The starting design is a 65-residue minibinder that sits edge-on against the N-terminal domain-containing protein of a phage tail fibre. Its third strand pairs with a target strand, and its loops reach the surface around it. Every structure and binding effect here is computed, not measured.

Target: MAEAITVKGYRKRLAAAMAGGAPLKKVKFMAFGDGGHNADLTAKPPSDEQEALNHEVLRKVLTAVAQEDLFSVTGRGLLESNELIGLRISEAALLDEDGKMIGLKNFAPKVKESDERYEISIKLRF

Starting binder: QSLRDYVEDPDNVRLEFWTDDDGRPMVDVYFFDKPNGDPDKDAYIRIMLPYVEGDDPLAPYRYRR

Here is the predicted structure of the unmutated complex.
């Protein structure tokens, strides 16, 4: 269960769309947070019940969306050198056009430095 | 250095250093989900590191042996 996970909220929206409800929205944003780690700096286990990050600090339009194979989607989000300086970034999520979570990953934190640009890549498997 | 915390955690993190076409030092950070497993390559952080003039732009960032 260490891979990025797709959340139940997305699977519920998929089922609703198949049953004639609202259509699915495209992946559009990456959310970033510093709440994906424990006090001992290990990554928290993710929960497929999540609807939000533990502590979202920034949300940005994805710089890339790709389908690298038939059962996945990959989203890439970019943190510029001047963004989130000094934070222990430890969680990121892919969100749809309505800002609803599709999936997330927690990871061991690193303090973001002012001279670093991060590209976070998350592949969600379906 | 903040990357030093990752370099000192060999059980949970793998770093792959490289240089892009313009000579910029880069590191890809992968995370293990178990001590003896392969890293999860589905989610990673790519960090564009500051350029340092010299013959080897990766020298300040290399693993200690």
């Amino acid at each position: 269960m260490a891979e990025a996970i797709t959340v139940k909220g997305y699977r519920k929206r998929l089922a609703a769309a198949m049953a004639g409800g609202a259509p699915l929205k495209k992946v559009k944003f990456m959310a970033f947070g510093d709440g994906g780690h424990n006090a001992d700096l290990t990554a928290k286990p993710p929960s497929d019940e999540q609807e939000a990050l533990n502590h979202e600090v920034l949300r940005k339009v994805l710089t890339a969306v790709a389908q690298e194979d038939l059962f996945s989607v990959t989203g890439r989000g970019l943190l510029e050198s001047n963004e989130l300086i000094g934070l222990r970034i430890s969680e990121a999520a892919l969100l749809d056009e309505d800002g609803k979570m599709i999936g997330l990953k927690n990871f061991a934190p690193k303090v973001k430095e002012s001279d670093e640009r991060y590209e976070i890549s998350i592949k969600l498997r379906f | 250095q903040s990357l030093r915390d990752y370099v000192e955690d060999p059980d949970n993190v793998r770093l792959e250093f490289w240089t892009d076409d313009d000579g910029r030092p880069m590191v890809d950070v992968y995370f293990f989900d178990k001590p003896n497993g392969d890293p999860d390559k589905d989610a990673y952080i790519r960090i564009m590191l500051p350029y340092v003039e010299g013959d080897d732009p990766l020298a300040p960032y290399r693993y200690r042996r």

Binder residues D42, Y44, R46 and M48 form a ladder of backbone hydrogen bonds with target K123, S121, E119 and R117. Between the rungs, binder I45 rests on target F107, Y118 and I120. Below, residues belong to the binder unless marked as the target's, and the baseline is the best design so far.

Round 1 makes Y6R and V7G, and predicted binding is improved. Loop residue Y6 lay against target A108, P109 and K110. In a shifted pose, R6 forms a salt bridge with target E113, though it sits near the positive target K110, which E8 now pairs with. G7 makes little contact. The new charge pairs may explain the gain, and both substitutions enter the baseline.

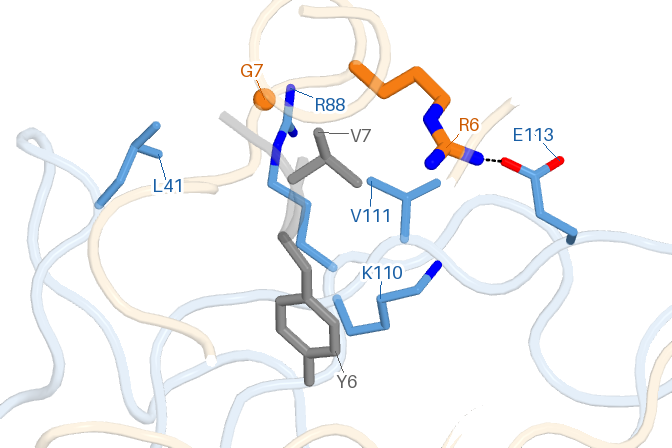
Y6R and V7G near target K110 and E113, with the old binder laid onto the new pose (old side chains gray, new orange, target residues blue). These views use one predicted model apiece and draw its polar contacts as dashes; only those that persist from model to model count as bonds in the text.

Round 2, D33M with R46Y, underperforms badly in silico. D33 had a salt bridge to target K105, and R46 bonded to target E119 through its backbone. Methionine cannot keep that salt bridge, but the variant has no reliable pose to confirm a cause.

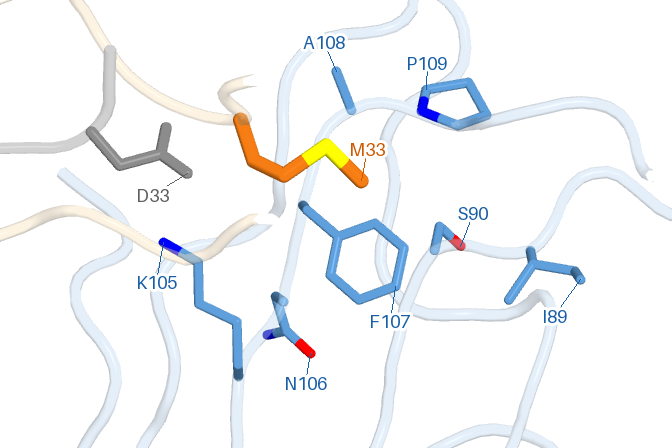
D33M near target K105 and F107, laid onto the earlier pose.

In round 3, D40E, D42V and I45V greatly reduce predicted binding. The loop aspartates paired with target K105 and R125, while I45 covered the hydrophobic patch around target F107. Losing a charge and shortening the isoleucine could both hurt, although the variant cannot be placed with confidence.

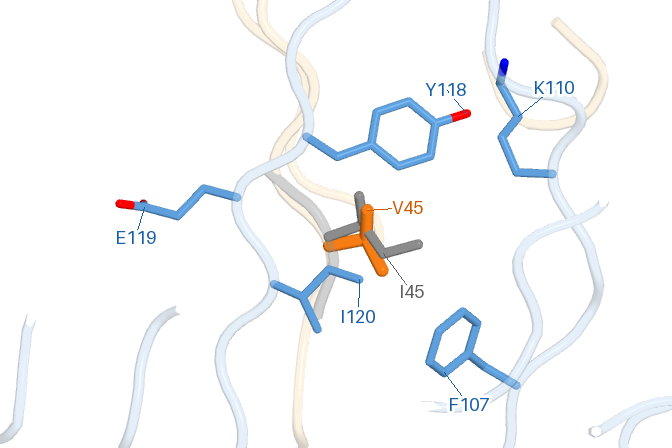
I45V beside target F107, Y118 and I120.

With D33P and D42H, round 4 is predicted to bind far more weakly. Both aspartates made backbone bonds and salt bridges, the latter to target K105 and R125. Again no dependable pose emerges. The lost acids are plausible causes, as is proline's constraint on the loop.

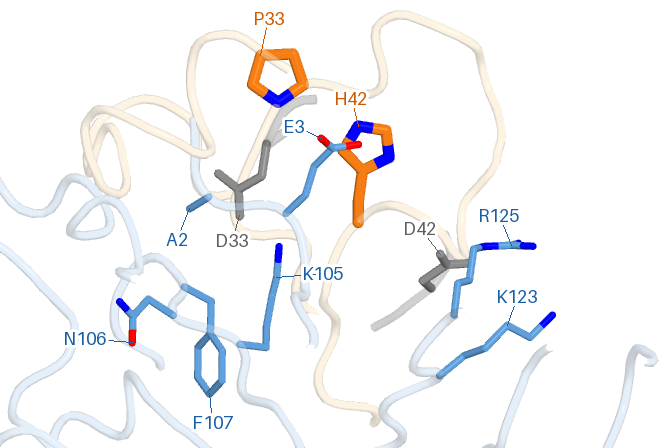
D33P and D42H near target K105 and R125, laid onto the earlier pose.

Round 5 tries P35F and I47Q, which are predicted to impair binding. F35 loses proline's contacts with target M1 and E3, and Q47 keeps target Y118 but leaves target E116. The pose moves and R6 loses its salt bridge, so part of the cost may be indirect.

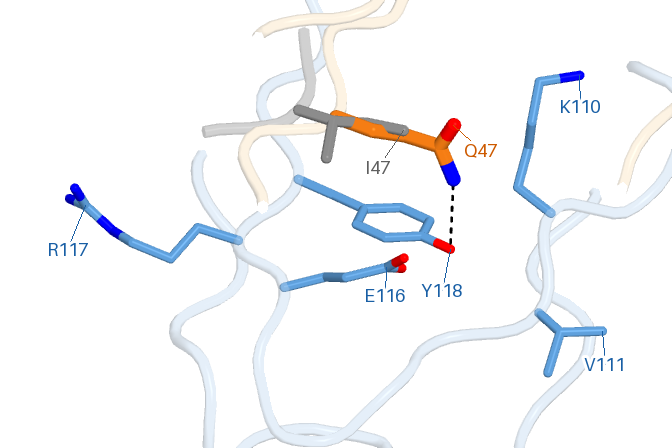
I47Q beside target E116 and Y118.

Round 6 combines F31W, L49R and Y51F and outperforms the baseline in silico. The binder resettles, with W31 on the second strand lying against target K110, whereas F31 touched target F107 and A108. R49 keeps leucine's contact with target E116, and position 51 still has no steady partner. A broad aromatic ring suits lysine, and arginine suits an acidic neighbour, but neither effect is isolated here. All three substitutions are carried forward.

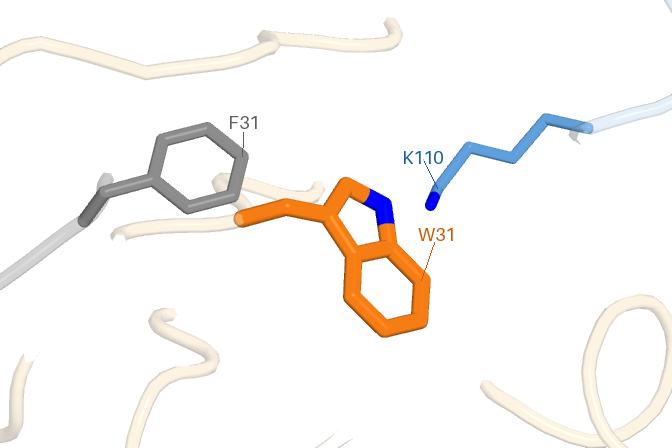
F31W beside target K110, with the old binder laid onto the new pose.

D5N, A43L and M48R, in round 7, sharply reduce predicted binding. M48 lay across target R117, Y118 and E119. R48 keeps the backbone bond but trades that packing for a positive charge beside target R117, a likely penalty. L43 touches target K123, and N5 makes no lasting contact.

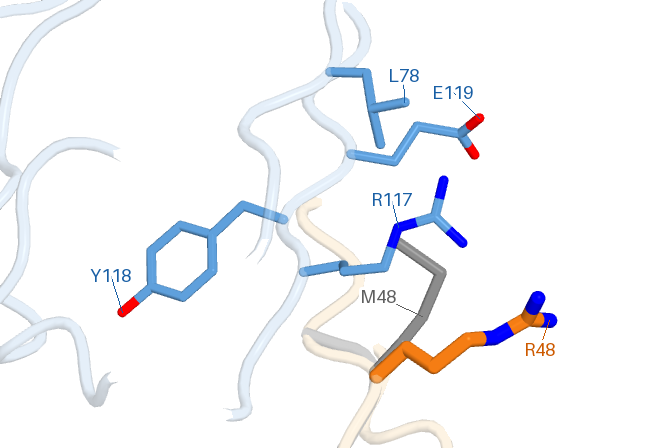
M48R beside target R117, Y118 and E119.

Round 8 makes R6Y, W31F and A43P, and predicted binding is essentially unchanged. Y6 touches target L41 instead of bonding to the backbone of target P109, F31 still meets target K110, and P43 reaches target K123. Either ring seems workable at position 31 in this setting. The baseline stays as it is.

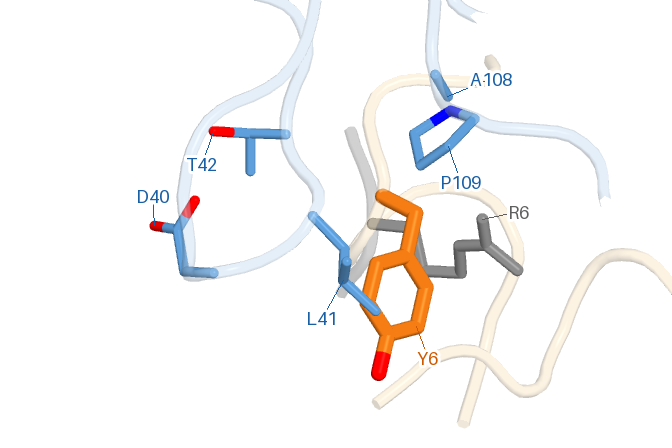
R6Y near target L41 and P109.

Round 9, R49Y with P50R, underperforms in silico. Y49 still rests on target E116, but R50 gives up proline's contact with target D115. Evidently a nearby acid does not guarantee arginine a salt bridge.

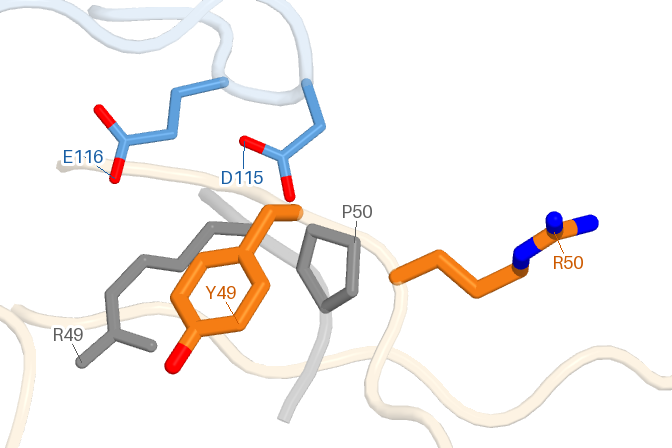
R49Y and P50R beside target D115 and E116.

In round 10, K41D and A43L are predicted to impair binding severely. L43 fits against target K105 and I122, where alanine made little contact. D41 retains the backbone bond to target K123 but brings a negative charge near target E68, and Y61 leaves target K110. These costs may outweigh the added packing.

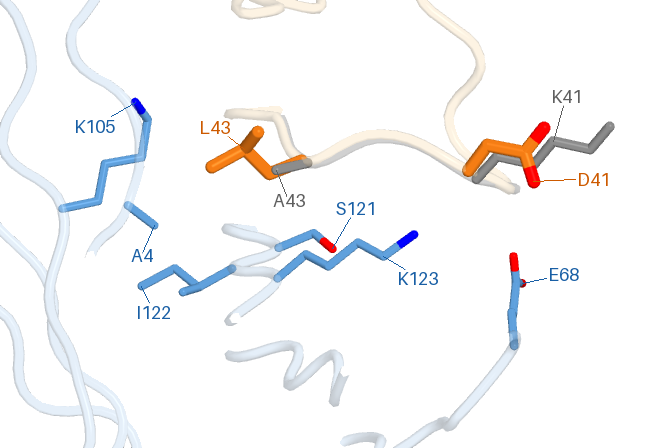
K41D and A43L near target E68, K105 and I122.

Round 11 brings K41H and R65N, and the variant is predicted to bind more weakly. H41 drops the backbone bond to target K123. At the binder's tail, N65 keeps a backbone bond to target R88 but loses arginine's contact with target V111 and salt bridge to target E113. A short, neutral side chain probably cannot do both jobs.

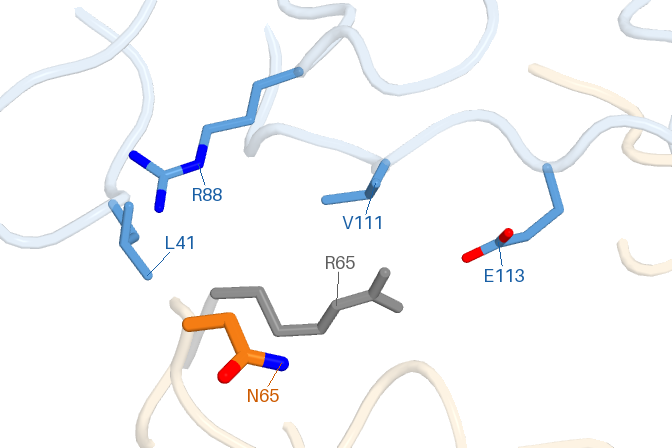
R65N near target R88, V111 and E113.

With D33F, P39H and Y44R in round 12, predicted binding is reduced. F33 exchanges a salt bridge for packing against target M1, K105 and F107, and H39 loses the backbone bond to target R76. Y44 hydrogen-bonded to both target R76 and target E119. R44 pairs with the glutamate but sits near the like-charged arginine, so neutral tyrosine may suit this mixed site better.

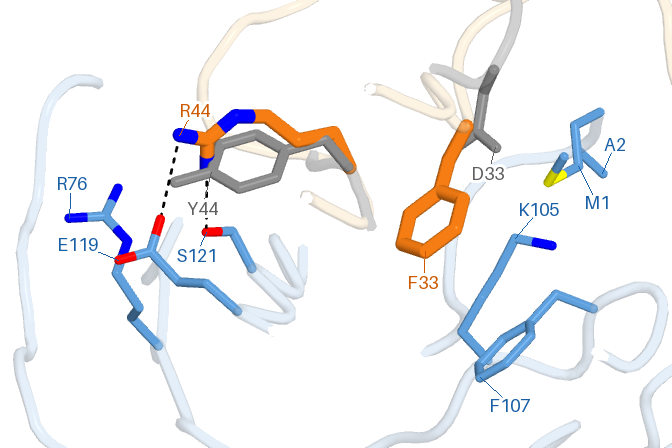
Y44R and D33F near target R76, E119, K105 and F107.

Round 13 makes R6Y and R49L and underperforms heavily in silico. L49 only grazes target D115 and E116. In a shifted pose, Y6 leaves target P109 for target K110, which loses both W31 and its salt bridge with E8. Since Y6 is tolerated in round 8, the loss of R49 or the particular combination is the likelier cause.

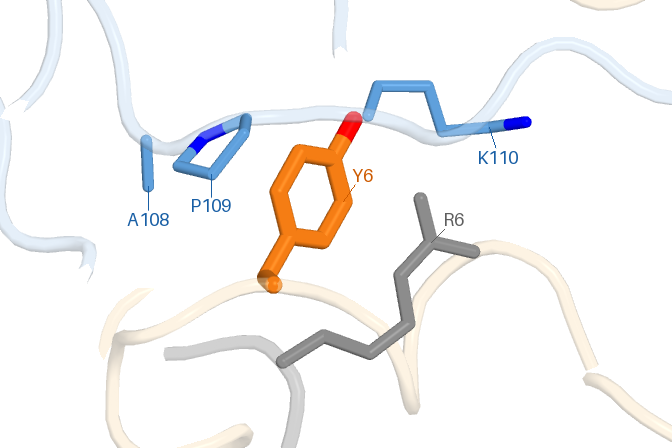
R6Y near target A108, P109 and K110, with the old binder laid onto the new pose.

Y44G and R49N, in round 14, are predicted to weaken binding greatly. G44 keeps its backbone bond to target S121 but has no side chain to reach target R76 and E119. N49 still contacts target E116. Backbone pairing alone appears insufficient, and glycine may also loosen the strand.

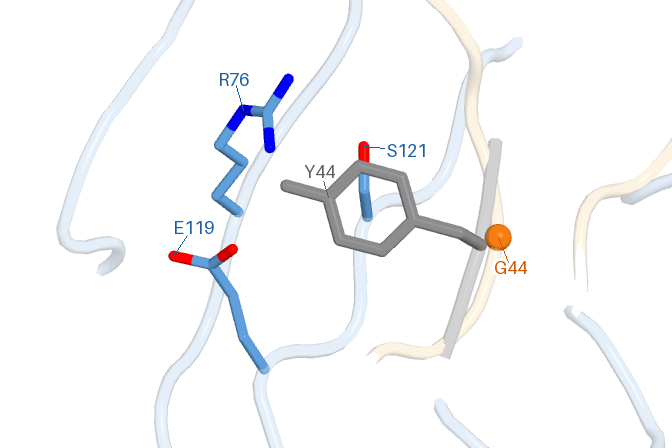
Y44G beside target R76, E119 and S121.

Round 15 introduces D33Y, P50Y and R64Y, and predicted binding is much reduced. Y33 forfeits the salt bridge to target K105, and Y50 scarcely reaches target D115. Y64 moves from target L41 to target V111 and E113, but those new contacts apparently do not compensate.

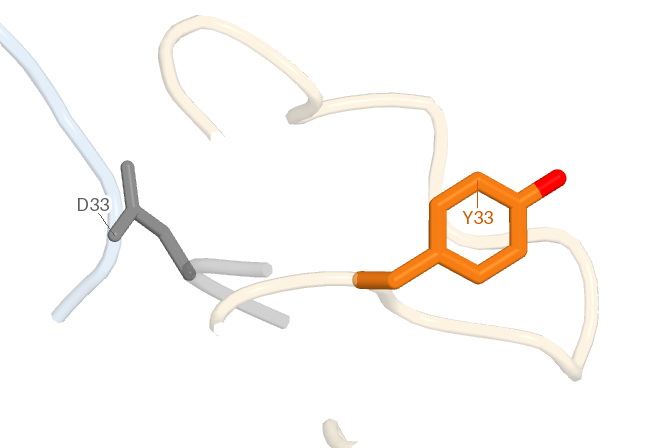
D33Y, with the old binder laid onto the new pose and no target residue close enough to draw.

Round 16, with Y44H, R49N and R65M, is predicted to bind far more weakly. H44 retains only its backbone pairing, N49 swaps target E116 for the backbone of target D115, and M65 loses the tail's hold on target R88, V111 and E113. The pose also shifts, breaking the E8 salt bridge, so the damage is probably spread out.

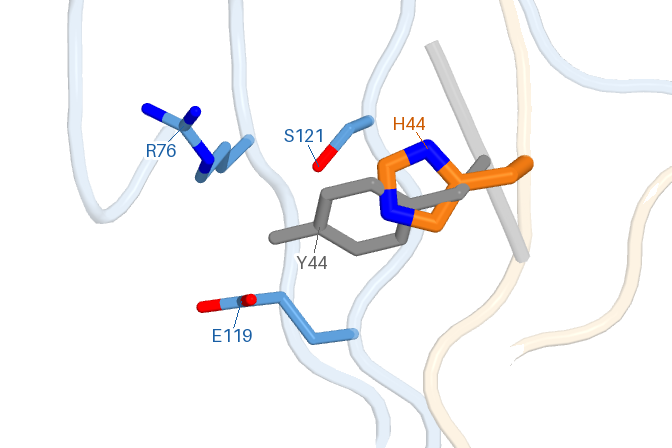
Y44H beside target R76, E119 and S121.

The best design is the one from round 6, carrying Y6R, V7G, F31W, L49R and Y51F. Its interface is modelled with confidence, and it is predicted to bind far more tightly than the start.

Final binder: QSLRDRGEDPDNVRLEFWTDDDGRPMVDVYWFDKPNGDPDKDAYIRIMRPFVEGDDPLAPYRYRR

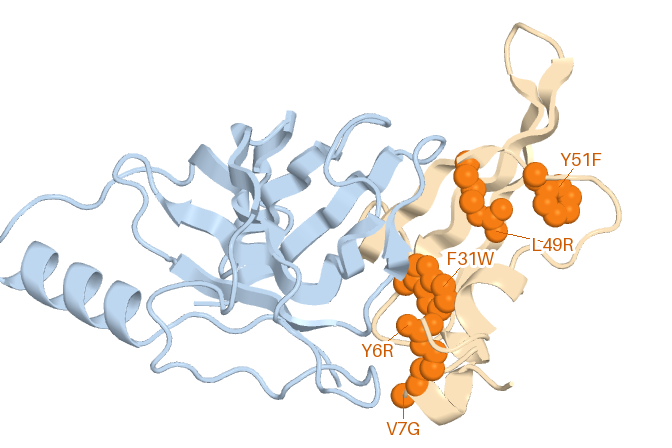
The final complex, with the target pale blue, the binder pale orange and side chains that differ from the start as orange spheres.

The predictions favor a binder strand paired with target R117 to S121 and supported by well-matched side chains, though each preference is inferred from combined substitutions. That means tyrosine at 44 to span target R76 and E119, hydrophobic I45, I47 and M48, and R49 and P50 against target E116 and D115. Around the strand, they favor acids at 8 and 33 for target K110 and K105, an aromatic ring at 31 for target K110, and arginine at 65 for target E113.

They disfavor a positive charge at 48 beside target R117, a negative one at 41 beside target E68, a smaller residue at 44, and giving up salt bridges for extra bulk.